Shaping a minibinder against a Flavobacteriales DNA-binding protein

A tyrosine on one of the target's helices was the landmark of this site, its ring lying between a patch of hydrophobic side chains and a scattering of charged ones. The target was a DNA-binding protein from Flavobacteriales, possibly a single domain of it, and the binder was a helical miniprotein of 80 residues. All structures and binding outcomes described here came from calculation, not experiment.

Target sequence: MKRILIDSDVILDFVFEREPFVEYSAKILNLCYLEKVSGFITPIIFSNINDMIQKEKSRKDLKSILNDLIQITDVVNFSKNSIREALNSDFNDFEDALQNFSAEQNKIDIIVTRNIKDYKHSNVPVMNPENFLKTFNSI

Starting binder sequence: MKKNKPVDKSMMKFGLKIAKTLRKEYKRKEEQSSDFNEEKAKKFDKLYKEAKKFLKSGGGDDGIEEFRNLLSALMDLVNQ

In the starting model, the binder's first and third helices met around that tyrosine, Y33. Binder M11, I18, F67, R68 and L71 all touched it, and the first helix continued across target I72, F14 and A26 toward a group of glutamates. Each candidate carried one substitution and was compared with the baseline, the best design up to that point.

The first candidate was N79A, near the end of the binder's third helix, where the asparagine only grazed target K27 and N137. Predicted binding was unchanged. Alanine made no lasting contact, suggesting that the asparagine had contributed little in this design.

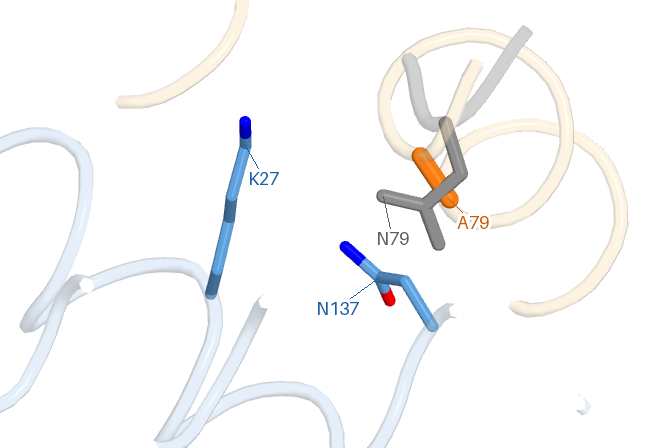
N79A is shown near target K27 and N137, with the old side chain in gray, the new one in orange and target residues in blue. Only one of the repeated predictions is pictured each time, with dashes for its possible hydrogen bonds; some don't hold up in repeat predictions, and the text doesn't count them.

K40A removed a lysine from the binder's second helix that had no persistent contact with the target. No effect on affinity was predicted. The alanine also stayed clear of the interface, which probably explained the indifference.

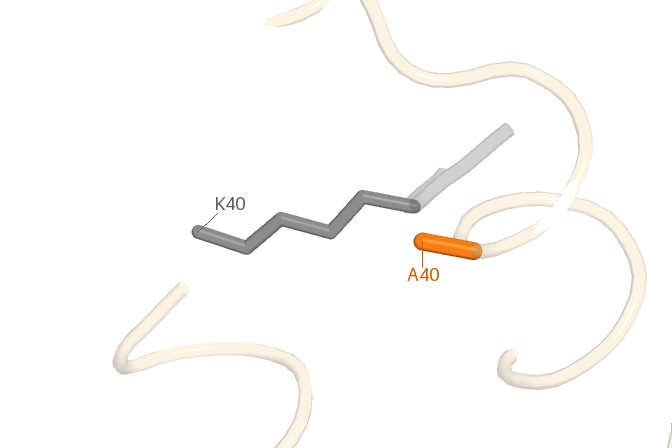
K40A is shown with no target residue near enough to draw.

N79D put a negative charge in place of the binder asparagine that brushed target K27 and N137. Computed binding stayed about level. The aspartate formed a salt bridge with K27, but an exposed ion pair competes with water and may have offered little net benefit.

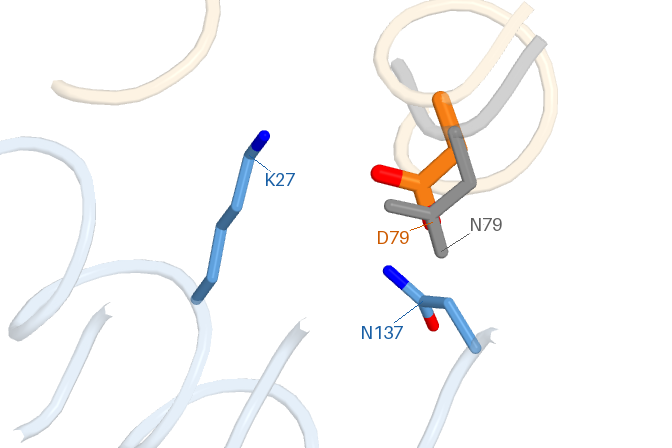
N79D is shown beside target K27 and N137.

M75I altered a methionine in the binder's third helix that rested against target K27, N30 and L31. The substitution was expected to reduce affinity. Isoleucine kept the contacts with K27 and N30 but no longer reached L31. Being shorter and branched near the backbone, it may have fitted this surface less well than a long, flexible side chain.

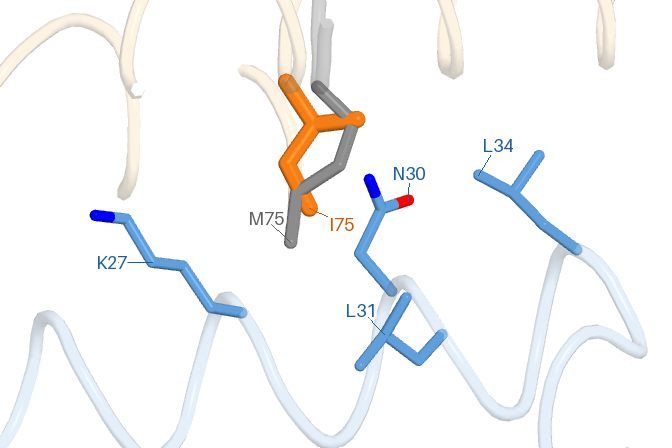
M75I is shown among target K27, N30, L31 and L34.

S72P replaced a serine in the same helix that lay against target L34. Predicted binding was reduced. Proline still touched L34, but binder R68, one turn away, lost its packing against Y33 and L34 and its hydrogen bond to the Y33 backbone. Proline cannot donate a helix's usual backbone hydrogen bond, so local distortion was a plausible cause.

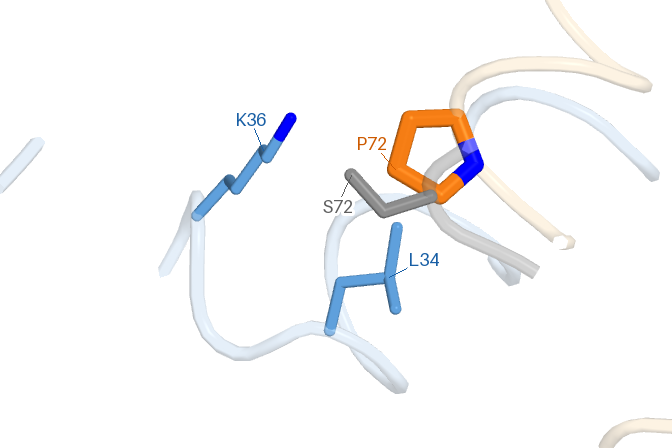
S72P is shown next to target L34 and K36.

F67Q exchanged the binder phenylalanine that leaned on target Y33 for a polar amide. This was predicted to diminish binding. Glutamine made a hydrogen bond to Y33, while binder M11 lost its backbone hydrogen bond to that residue and binder L22 left target A26. The new bond apparently did not make up for losing a broad aromatic surface.

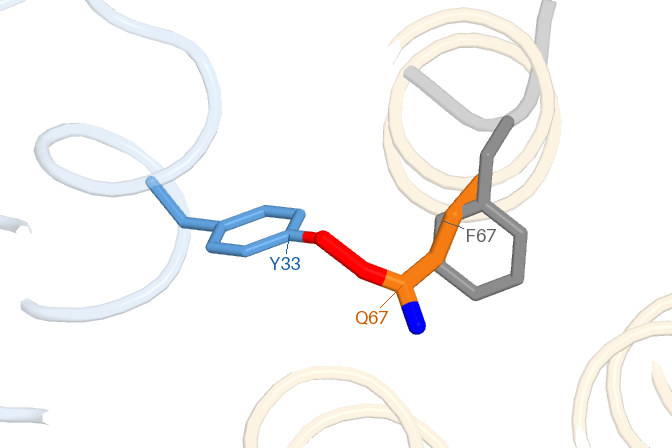
F67Q is shown with target Y33.

F67L offered a smaller hydrophobic side chain in place of the same ring against target Y33. Affinity was expected to fall. Leucine hardly reached the tyrosine, and binder M75 slipped away from target N30. Together, the two variants suggested that position 67 needed the size and shape of a ring, and that hydrophobicity alone was insufficient.

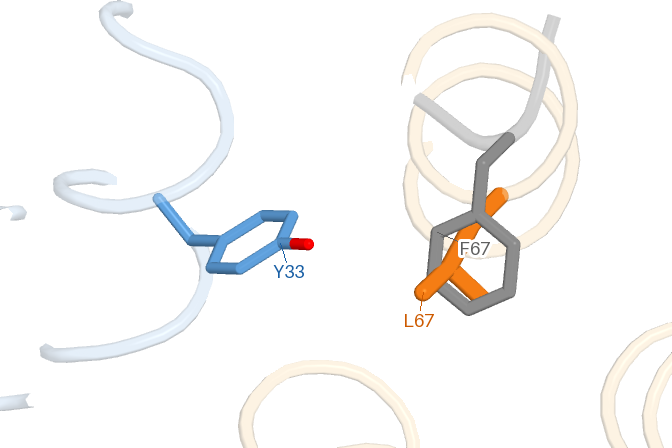
F67L is shown with target Y33.

M75Q swapped the binder methionine on target K27, N30 and L31 for a polar residue of similar length. The substitution was expected to enhance affinity, and it entered the baseline. Glutamine packed against K27 and N30 and hydrogen-bonded to both N30 and the K27 backbone. Nearby, the backbone of binder L71 gained a hydrogen bond to N30, and binder N79 gained one to K27. Like isoleucine, glutamine gave up L31, so that contact was not essential. The position seemed to favor an unbranched side chain whose tip could pair with the polar groups around it.

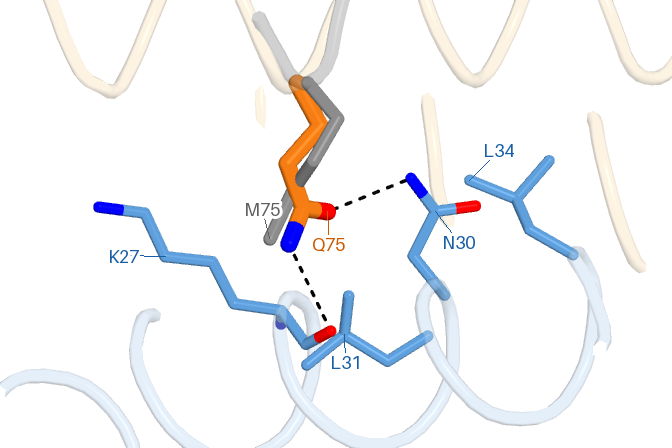
M75Q is shown among target K27, N30, L31 and L34.

G15L added a side chain in the binder's first helix, where glycine made only glancing contact with target Y33. Predicted binding was improved, and L15 joined Q75 in the baseline. Leucine packed against Y33, taking over from binder M11, which lost its contacts with the tyrosine. Binder S10 switched its hydrogen bond from target Q71 to D68, and binder D8 bonded to Q71, although it also approached the like charge of D68. Filling the gap beside the ring was the likely benefit, perhaps helped by leucine's greater tendency to form a helix.

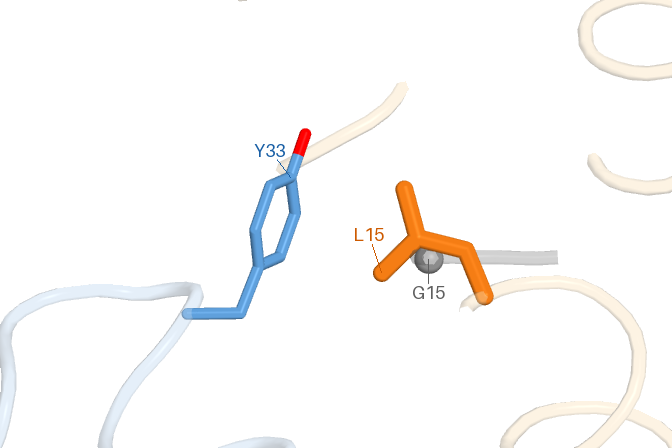
G15L is shown against target Y33.

L71M changed a leucine in the binder's third helix that touched target Y33 and bonded to N30 through its backbone. The prediction showed no appreciable change in binding, so leucine stayed. Methionine preserved the backbone bond and packed against N30 instead of Y33, apparently an even trade.

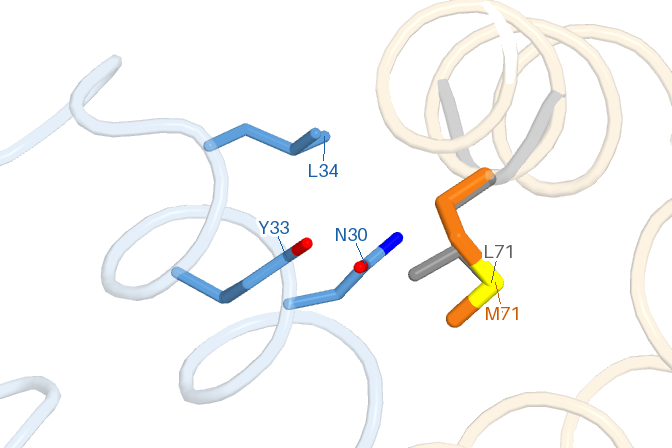
L71M is shown near target N30, Y33 and L34.

T21I replaced a threonine in the binder's first helix, which in this baseline sat against target V22, E23 and A26. The candidate was predicted to bind more weakly. Isoleucine retained all those neighbors and reached target F14 as well, so the contacts did not explain the loss. The space may simply have suited a smaller residue.

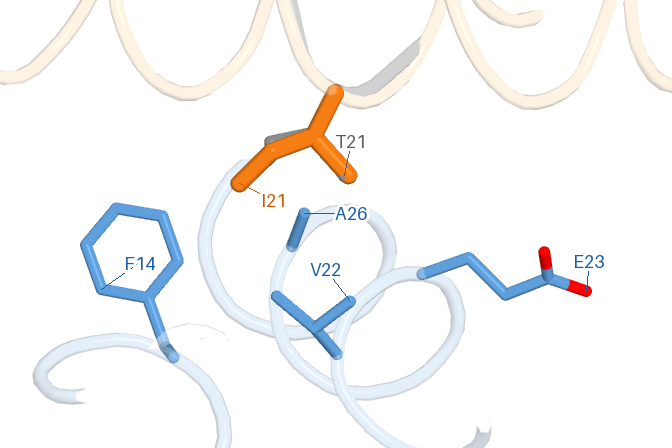
T21I is shown among target F14, V22, E23 and A26.

N79D was then tried on the updated baseline, where the binder asparagine hydrogen-bonded to target K27. Expected affinity remained much the same. Aspartate made a salt bridge with K27 and a hydrogen bond to N137, but these seemed to be worth no more than the bond they replaced.

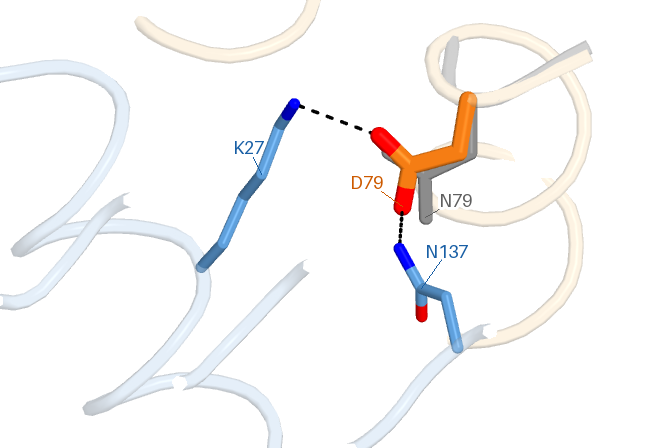
N79D is shown in the updated binder beside target K27 and N137.

K3R altered a lysine in the loop at the binder's N terminus, which had no stable contact with the target. Predicted binding was unchanged. Arginine reached target E35, and binder M11 moved from target I72 toward Y33. A contact made from a presumably flexible tail may have counted for little.

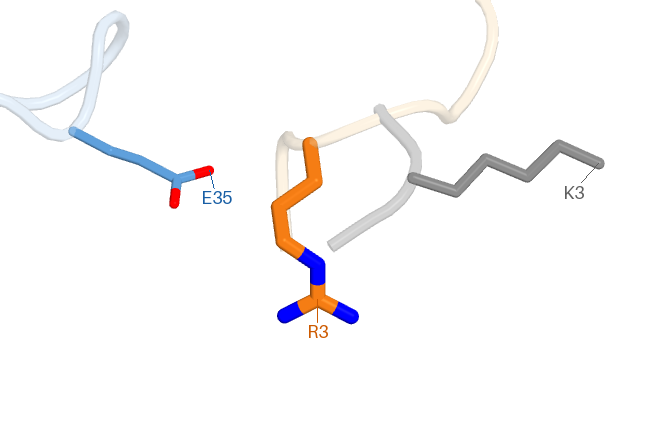
K3R is shown near target E35, with the old binder overlaid on the new pose.

F36P put proline in a binder loop, replacing a phenylalanine that did not engage the target. This left computed affinity about where it was. Proline made no contact either, and the loop seemed to accommodate it better than the third helix had.

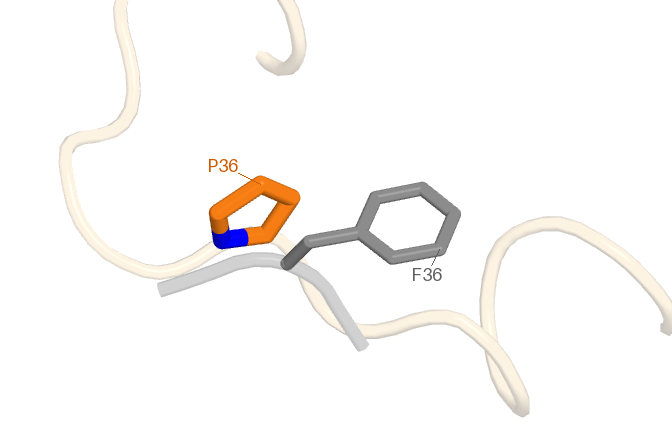
F36P is shown with no target residue within drawing range.

L15Y placed an aromatic ring where the binder leucine packed against target Y33. The substitution was predicted to diminish binding. Tyrosine still touched Y33, but the hydrogen bonds from binder D8 to target Q71 and from binder S10 to target D68 disappeared. The bulkier ring may have displaced the start of the helix. Leucine, intermediate in size, had outperformed both glycine and tyrosine in the predictions.

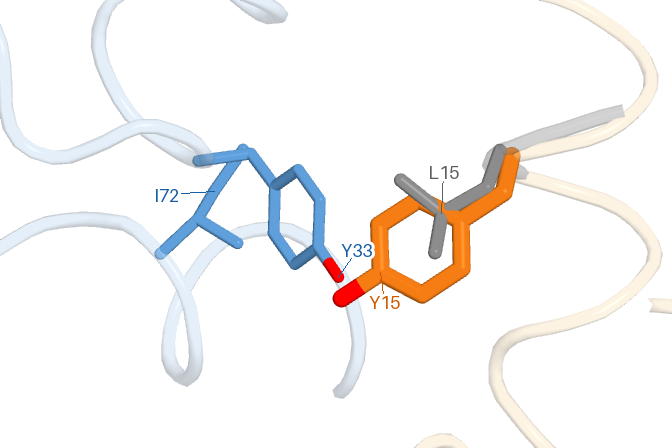
L15Y is shown near target Y33 and I72.

R68E reversed a charge in the binder's third helix. The arginine had packed against target Y33 and L34, hydrogen-bonded to both their backbones and formed a salt bridge with target E35. Binding was predicted to be essentially unaffected, and arginine was retained. Glutamate kept only the packing, which suggested that the exposed polar contacts added little. By the same reasoning, the disturbance of R68 was probably not the whole explanation for S72P.

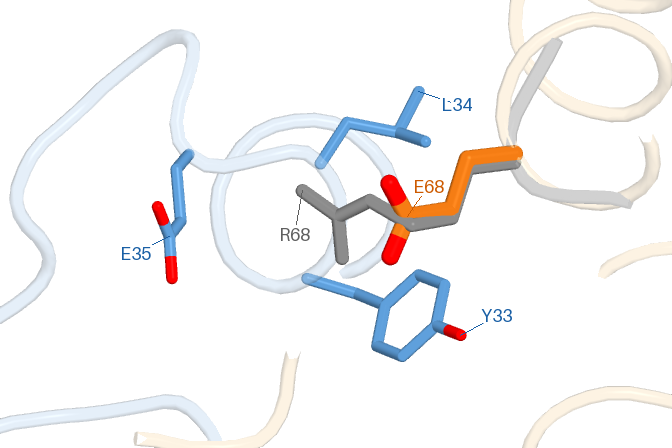
R68E is shown beside target Y33, L34 and E35.

D35E lengthened an acidic side chain in a binder loop that made no sustained contact with the target. No shift in affinity was expected. The glutamate likewise stayed away from the interface, and a new hydrogen bond between binder S10 and target S64 brought no evident advantage.

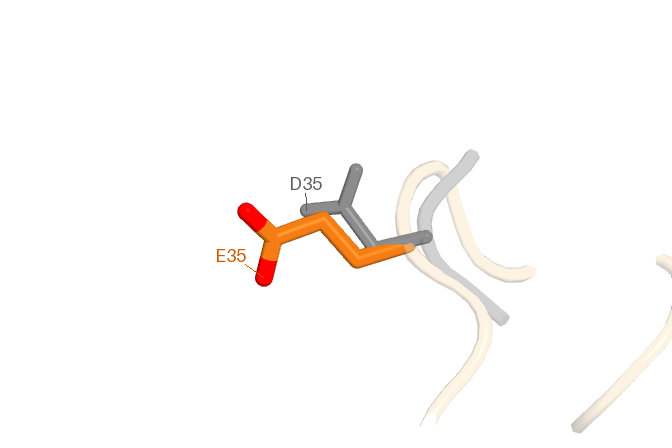
The binder substitution D35E is shown with no target residue close enough to draw.

The best design overall carried M75Q and G15L. Its predicted binding was far better than that of the starting design, and its interface was modelled with confidence.

Final binder sequence: MKKNKPVDKSMMKFLLKIAKTLRKEYKRKEEQSSDFNEEKAKKFDKLYKEAKKFLKSGGGDDGIEEFRNLLSALQDLVNQ

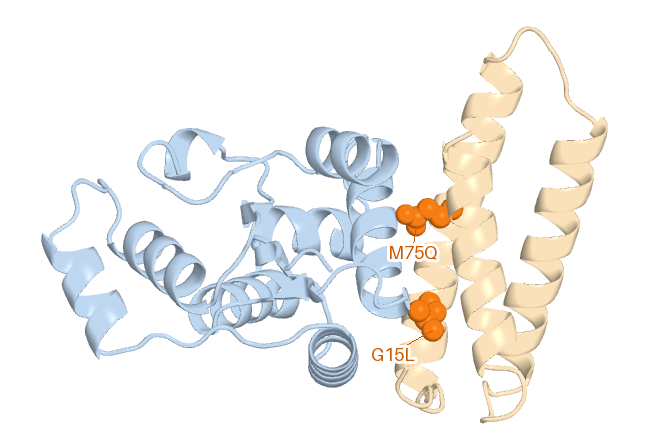
The final complex is shown with the target in pale blue, the binder in pale orange and the side chains that differ from the start as orange spheres.

The predictions favored a binder that enclosed target Y33 with well-fitted hydrophobic side chains: phenylalanine at position 67, leucine at 15, and leucine at 71, where methionine was also tolerated. At position 75 they favored a glutamine able to hydrogen-bond to target N30 and the K27 backbone, and at 21 they preferred threonine to the larger isoleucine. Binder M11, F14 and I18 covered the patch formed by target F14, L29, L69 and I72, although their side chains were never varied.

The choices to avoid, according to the predictions, were a nonaromatic residue such as leucine or glutamine at binder position 67, an empty space or a bulky tyrosine at 15, isoleucine at 75 and proline within the helix at 72. Changing the charge at 68 or 79, or altering peripheral positions, made little computed difference. Predicted affinity depended most on the fit around target Y33 and the hydrogen bonding near target N30.